Mutating a nanobody against an AA1-like domain-containing protein

The target was an AA1-like domain-containing protein, possibly a single domain of it, with this sequence: MKLTYFLLPALALSAAIQERTPSESDLTLHTHDARAATLCGSGYTLDKAVPLPKGVDPDKRKATLFAYSNNGKGCVFLDNNVGKKQYMSIKVCKVGGKNCDSDTGSFSQYAGPVYVSSFACAPVTAKMGSSSSNLYVNYKNDYVFPCN

The binder was a nanobody, numbered sequentially along its chain, that began as: QVQLVESGGGSVQAGGSLRLSCAASGNTVRFYRMGWFRQGPGKEREGVASILPIPGFPYYTDSVKGRFTISQDNAKNTIYLQMNSLKPEDTAMYFCAGSEIVYVGNRPRVANIYWGRGTQVTVSS

In silico complex, binder last:
Amino acid sequence: MKLTYFLLPALALSAAIQERTPSESDLTLHTHDARAATLCGSGYTLDKAVPLPKGVDPDKRKATLFAYSNNGKGCVFLDNNVGKKQYMSIKVCKVGGKNCDSDTGSFSQYAGPVYVSSFACAPVTAKMGSSSSNLYVNYKNDYVFPCN
Amino acid sequence: QVQLVESGGGSVQAGGSLRLSCAASGNTVRFYRMGWFRQGPGKEREGVASILPIPGFPYYTDSVKGRFTISQDNAKNTIYLQMNSLKPEDTAMYFCAGSEIVYVGNRPRVANIYWGRGTQVTVSS
Repeated sequence: MKLTYFLLPALALSAAIQERTPSESDLTLHTHDARAATLCGSGYTLDKAVPLPKGVDPDKRKATLFAYSNNGKGCVFLDNNVGKKQYMSIKVCKVGGKNCDSDTGSFSQYAGPVYVSSFACAPVTAKMGSSSSNLYVNYKNDYVFPCN
Repeated sequence: QVQLVESGGGSVQAGGSLRLSCAASGNTVRFYRMGWFRQGPGKEREGVASILPIPGFPYYTDSVKGRFTISQDNAKNTIYLQMNSLKPEDTAMYFCAGSEIVYVGNRPRVANIYWGRGTQVTVSS
């Protein structure tokens, strides 16, 4: 099975791929465990990938906000596209800003994952910069997940 | 023990194509990100392309976008770099790298970055 990943995330979802031979490090982890290599864990599927900051050419993005869902539960993380330590903060709350989960620090790869027990209308906040007071990403959105 | 092994390097004339492969050995390793880096003569190592194996989201540096394509075969725990329209400035040692996911308690984290030994690509004018 072969995947082609030179396209946008929506097309790349055409099914992640399986098999294996021995480098199949994961083979009590076979094809169904390919999703276990995501930061969100088993059972979560991709809903949205948001290039940040908004208003900039996505090809020059500093970060990618990934949102996954599992049966009404939500998971988000913020991928670092700069490739070295940056101030990063990712936060998700239940609707109304309640029961929040967050991860903040100086990270070179990603911030999160963070989880919410019900994703509907859940506010997501993503921050990234050279410091907490010098941000080039300062993003908040109630519609990262579906909001009815 | 994890090893990343590159293959597919070689010599080609400008305008030609090569396909690099990077196979990960070690059945227990899962990667958050895999990618290709290169180092040309007298230059610092630079990123070329990367992919998050899940969901398969690629990234390219400006100098190769439109010419190079990163892809993966999850079944073989392998990534590829299809290099088309090669230029002499693409001449470099190409390295594969992977960021391992480990668990600290119940939380996945990236703890280790593994590097291959590299494969030489030479593009003659």

The starting site included aromatic and aliphatic target residues (L39, L46, F66, Y110), the acidic D79 and a loop around A37. All structures and binding outcomes here were computed, and none was tested by experiment. Each mutant was made from the best nanobody so far, the current lead, and compared with it.

The first mutant changed R to L at position 33 in CDR1, where the arginine formed a salt bridge with target D79. By the model's reckoning, it was a far weaker binder than the starting design. No reliable pose emerged. Leucine cannot pair with a carboxylate, so the salt bridge had probably anchored the complex.

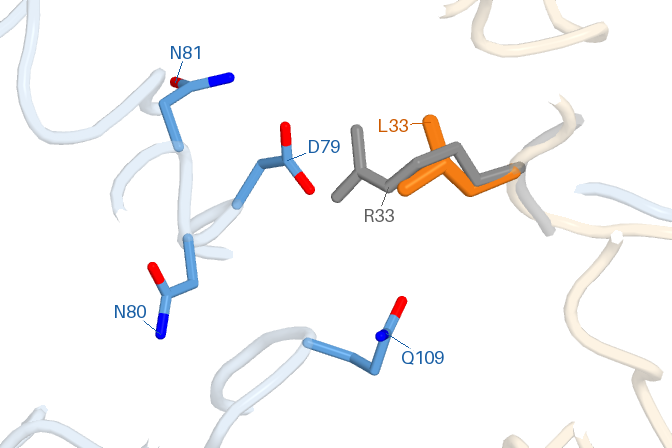
R to L at position 33, laid onto the earlier pose near target D79, N80, N81 and Q109, with the old side chain gray, the new one orange and target residues blue. The close-ups each come from a single predicted structure, whose polar contacts are dashed; a bond that most other predictions lack is treated as absent in the text.

Next came P to T at position 58 in CDR2, where the proline only grazed target R61. With this mutation, the predicted complex was about as tight as before, and the lead was unchanged. The threonine found no lasting partner, the pose shifted, and framework K65 left target D59. This side chain seemed to contribute little.

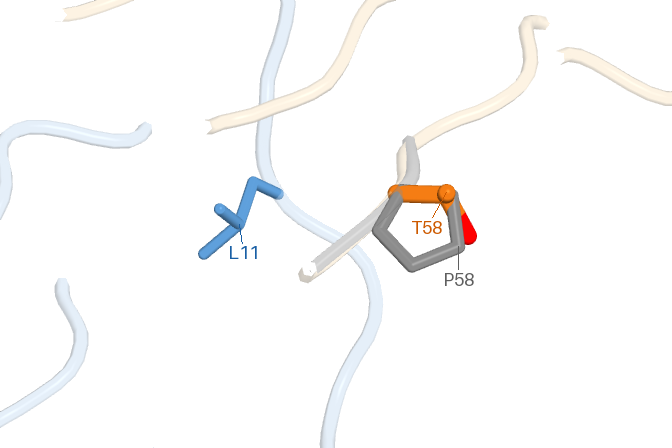
P to T at position 58, with the old binder laid onto the new pose and target L11 drawn.

The mutation N to G at position 106 removed a CDR3 side chain that had no steady contact with the target. Predicted affinity rose, and this mutant became the current lead. The glycine made no stable contact either, but in the shifted pose binder R33 gained a hydrogen bond to the backbone of target Q109, and the backbone of binder R109 gained one to target Y110. Glycine's conformational freedom may have let the loop settle more closely.

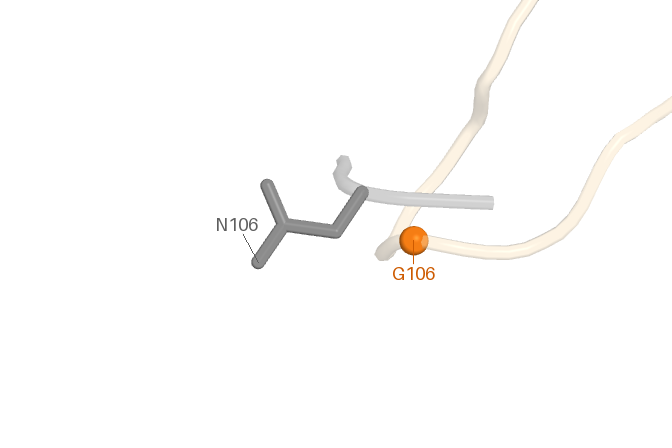
N to G at position 106, with the old binder laid onto the new pose and no target residue near enough to draw.

In CDR2, P to Y at position 55 replaced a proline resting on target L46 and F66. Modelled binding was essentially preserved, and the mutation was not kept. In a shifted pose, the tyrosine lay against target Y68 and F77 and hydrogen bonded to the backbone of target L39. It appeared to have traded one set of contacts for another of similar worth.

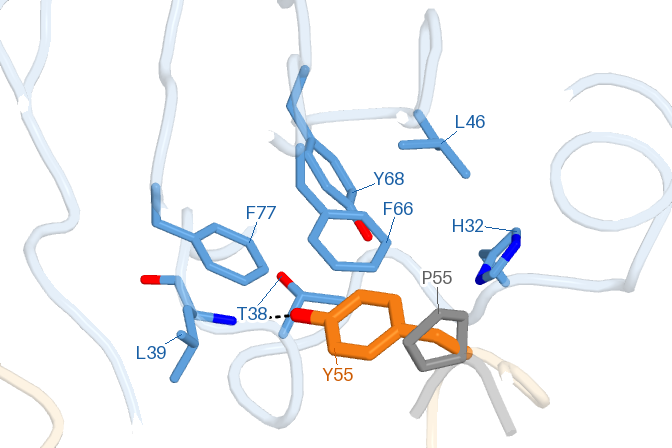
P to Y at position 55, among target L39, L46, F66, Y68 and F77.

The same proline, still on target L46 and F66, was then changed by P to W at position 55. The model suggested that this left affinity about where it was, so the lead stood. The tryptophan packed against target F66 and F77 and hydrogen bonded to target Y68, but the nanobody docked differently. The larger ring may have fitted only through a rearrangement that offset any gain.

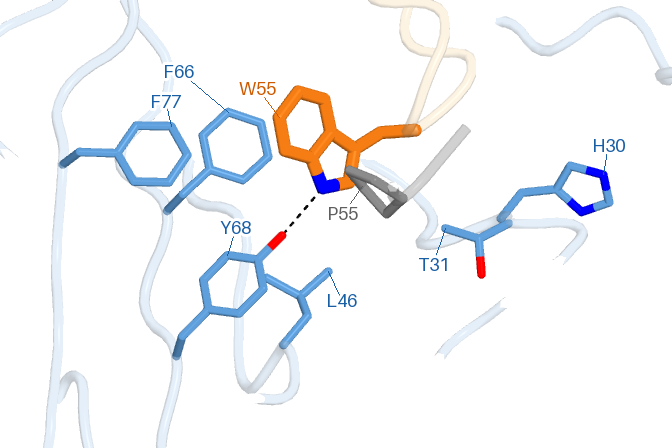
P to W at position 55, among target L46, F66, Y68 and F77.

In CDR3, R to G at position 107 removed an arginine that brushed target P113. The mutant was reckoned by the model to bind about as well as the current lead, and was set aside. The pose shifted and the glycine held no contact, suggesting that the arginine added little at this stage.

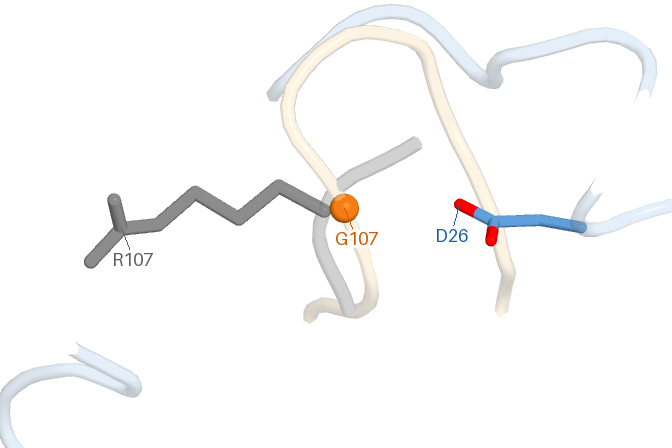
R to G at position 107, with the old binder laid onto the new pose and target D26 drawn.

The mutation F to L at position 57 in CDR2 replaced a ring lying against target A49, R61, T64 and F66. Once it was introduced, the computed complex was tighter, and the mutant became the current lead. The pose shifted, the leucine retained only target F66, and binder R109 lost its backbone hydrogen bond to target Y110. These contacts did not explain the gain, although a smaller side chain may have relieved crowding.

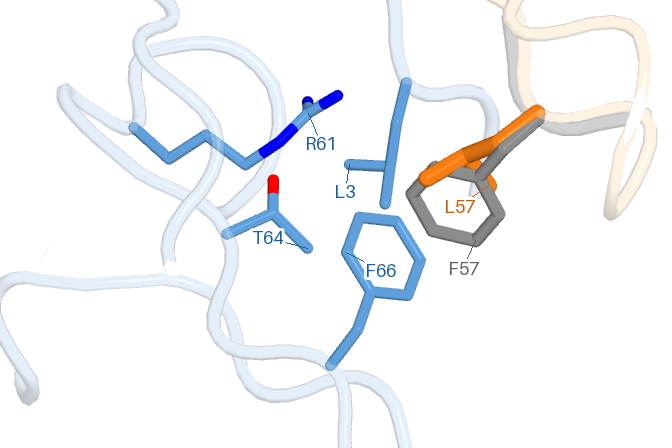
F to L at position 57, with the old binder laid onto the new pose near target R61, T64 and F66.

The next mutant combined Y to V at position 59, G to L at position 98 and P to N at position 108. Y59 had packed against target R61 and N81, G98 had no steady contact, and P108 had rested on target L39 and P113 with a backbone hydrogen bond to target Y110. Predicted affinity fell sharply, and the mutant was dropped. The model could not place it with confidence. Lost packing or new bulk at the base of CDR3 could have been responsible, but the effects could not be separated.

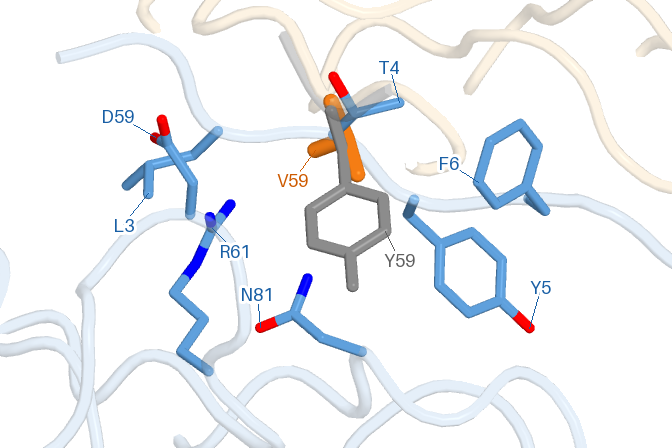
Y to V at position 59, laid onto the earlier pose near target D59, R61 and N81.

Another combination joined P to T at position 58, R to K at position 109 and V to P at position 110. Binder P58 and R109 had lightly touched target R61 and Y110, respectively, while V110 packed against target Q109. Predicted binding was severely impaired, and the lead was retained. T58 had no steady partner, K109 skimmed target Y110, and P110 moved onto it. In the shifted pose, binder F31 gained backbone hydrogen bonds with target R35 and A37, while binder K65 left target D59. The contacts offered no clear reason for so large a loss.

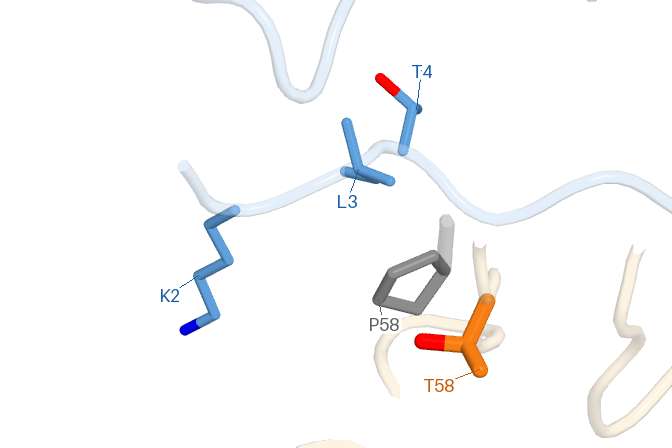
P to T at position 58, near target K2, L3 and T4.

P to Y at position 55 was then repeated, now with leucine at position 57 and the proline still against target L46 and F66. The model suggested higher affinity than before, and the mutant became the current lead. The tyrosine packed against target L29, T31, L46, F66 and Y68, and hydrogen bonded to Y68. The pose shifted, the backbones of binder I54 and Y55 bonded to target H32, and binder L57 left target F66. Only position 57 distinguished this from the earlier tyrosine mutant, so removing the phenylalanine had plausibly made room for the new ring.

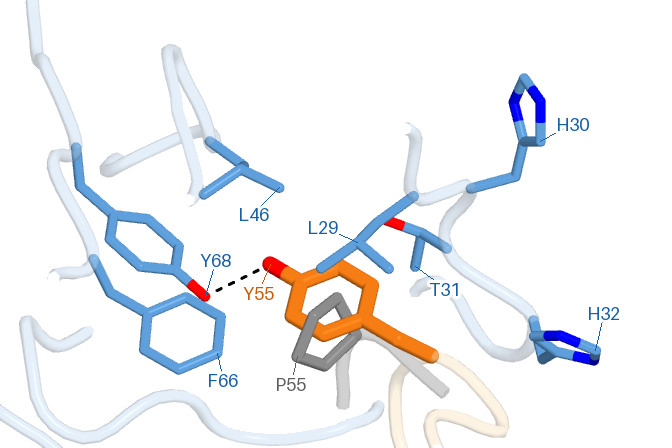
P to Y at position 55, among target L29, T31, H32, L46, F66 and Y68.

The following mutant carried R to N at position 30, I to V at position 101, P to K at position 108 and V to P at position 110. R30 had bonded to the backbone of target R35, close to its like charge. I101 had touched target A37, P108 target L39 and G41, and V110 target Y110. By the model's reckoning this was a stronger binder, and it became the current lead. N30 kept the backbone bond and packed along target R35 to A37, while V101 met target L39 and Y110. K108 stayed on target L39 and bonded to target T38 and Y110, and P110 lay against target Q109 and Y110. Elsewhere, binder F31 and I54 paired backbones with target A37 and D33, and binder R107 exchanged packing on target Y115 for a salt bridge with target D101. Relief of charge repulsion may have helped, but no mutation could be credited alone.

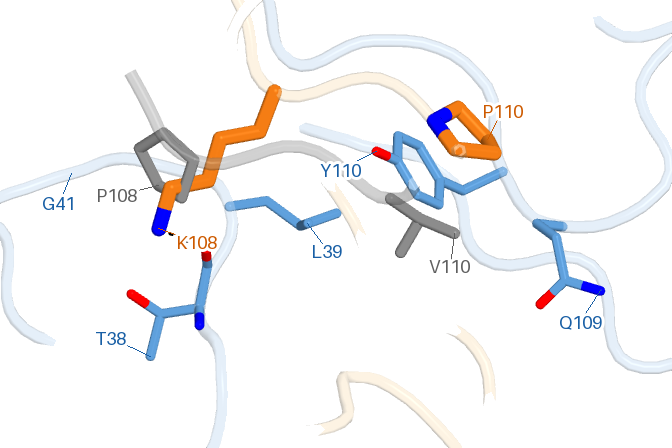
P to K at position 108 and V to P at position 110, near target T38, L39, G41, Q109 and Y110.

Next, N to Y at position 30 was combined with I to G at position 54, Y to K at position 55 and I to F at position 113. N30 had lain along target R35 to A37, I54 had paired backbones with target H32 and D33, Y55 had occupied the patch around target L46 and F66, and I113 had grazed target Q109. With these mutations the predicted complex was far weaker, and the lead stood. No dependable pose was found. A flexible glycine in the paired backbone and a charge in the hydrophobic patch were likely causes, though neither was isolated.

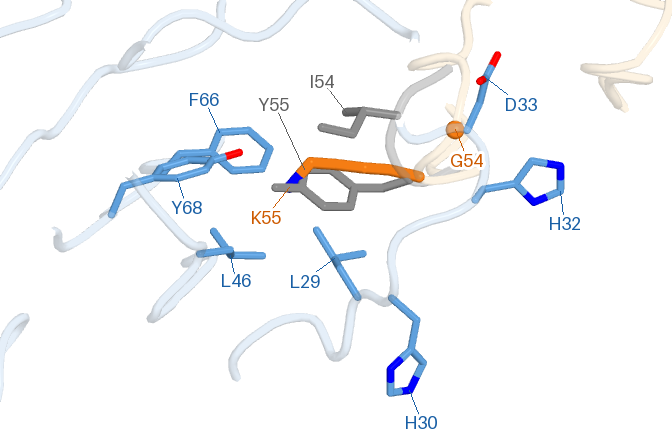
Y to K at position 55 and I to G at position 54, laid onto the earlier pose near target H32, D33, L46, F66 and Y68.

R to L at position 33 was revisited, with the arginine now hydrogen bonding to target Q109 as well as pairing with target D79. Computed affinity dropped steeply, and the mutant was discarded. The nanobody adopted a different pose, with the leucine against target L13 and I17 near the N terminus. The contacts gained since the start apparently could not substitute for the arginine.

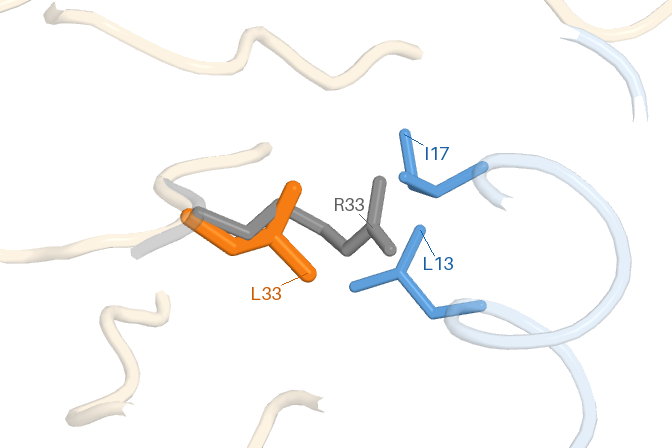
R to L at position 33, with the old binder laid onto the new pose near target L13 and I17.

A further mutant combined V to S at position 29, S to R at position 99 and Y to L at position 103. V29 had no steady contact, S99 hydrogen bonded to target Q109, and Y103 skimmed target G41. Modelled binding improved, and this became the current lead. S29 paired backbones with target A37, R99 packed against target Q109, and L103 made no lasting contact. Binder N30 and F31 lost their bonds to the same target loop, and binder Y59 left target R61. CDR1 may have found a better alignment, but these exchanges did not identify a cause.

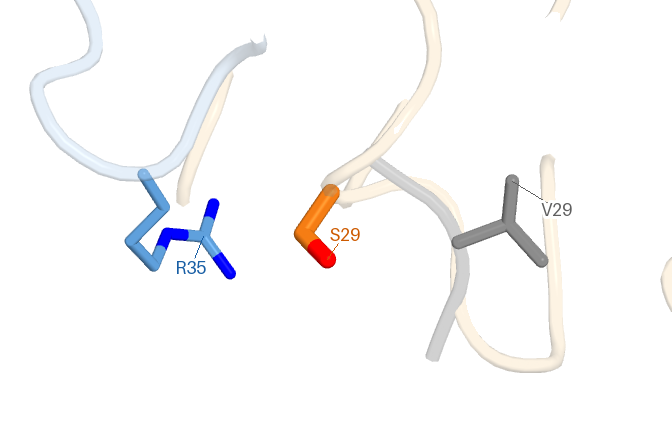
V to S at position 29, with the old binder laid onto the new pose near target R35.

The mutation Y to T at position 55 replaced the ring that packed against target L29, L46, F66 and Y68 and hydrogen bonded to Y68. The model suggested far lower affinity, and the lead was kept. The pose became uncertain. Proline had served here earlier, so small size was probably not the whole explanation. Threonine offers neither proline's rigid, nonpolar ring nor tyrosine's reach.

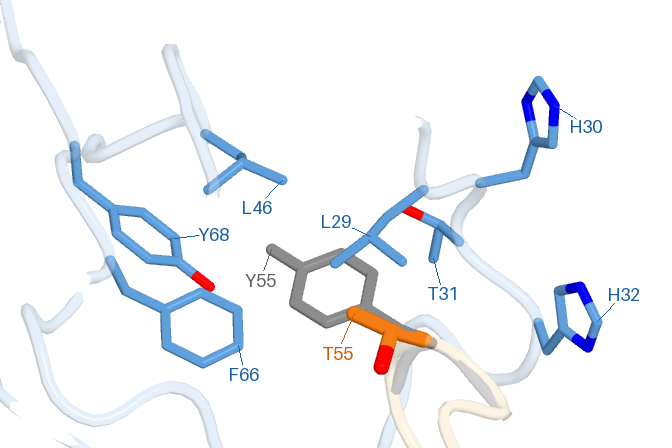
Y to T at position 55, laid onto the earlier pose near target L29, L46, F66 and Y68.

The best design was therefore the lead that introduced S29, R99 and L103, which also carried N30, Y55, L57, V101, G106, K108 and P110. It had a confidently modelled interface and was predicted to bind far better than the starting nanobody. Its sequence was: QVQLVESGGGSVQAGGSLRLSCAASGNTSNFYRMGWFRQGPGKEREGVASILPIYGLPYYTDSVKGRFTISQDNAKNTIYLQMNSLKPEDTAMYFCAGREVVLVGGRKRPANIYWGRGTQVTVSS

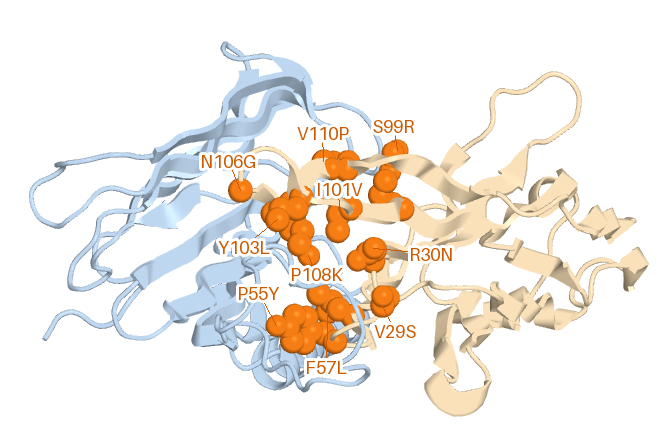
The final complex, with the target pale blue, the binder pale orange and side chains that differ from the start shown as orange spheres.

The predictions most clearly favored arginine at binder position 33, facing target D79 and Q109, and tyrosine at position 55, in the hydrophobic patch of target L29, L46, F66 and Y68. That tyrosine helped only once position 57 was leucine rather than phenylalanine. Glycine was favored at position 106, apparently for its effect on the loop.

Other features of the best model were less directly tested. Binder Y32 and V101 covered target L39 and Y110, the backbones of binder S29 and I54 paired with target loops, and binder R107 and R109 formed salt bridges with target D101 and D103. For this target, the predictions thus favored positive charges opposite its aspartates and well-spaced hydrophobic or aromatic groups on its nonpolar patches. They argued against leucine at position 33, threonine at position 55 and large rings at both positions 55 and 57.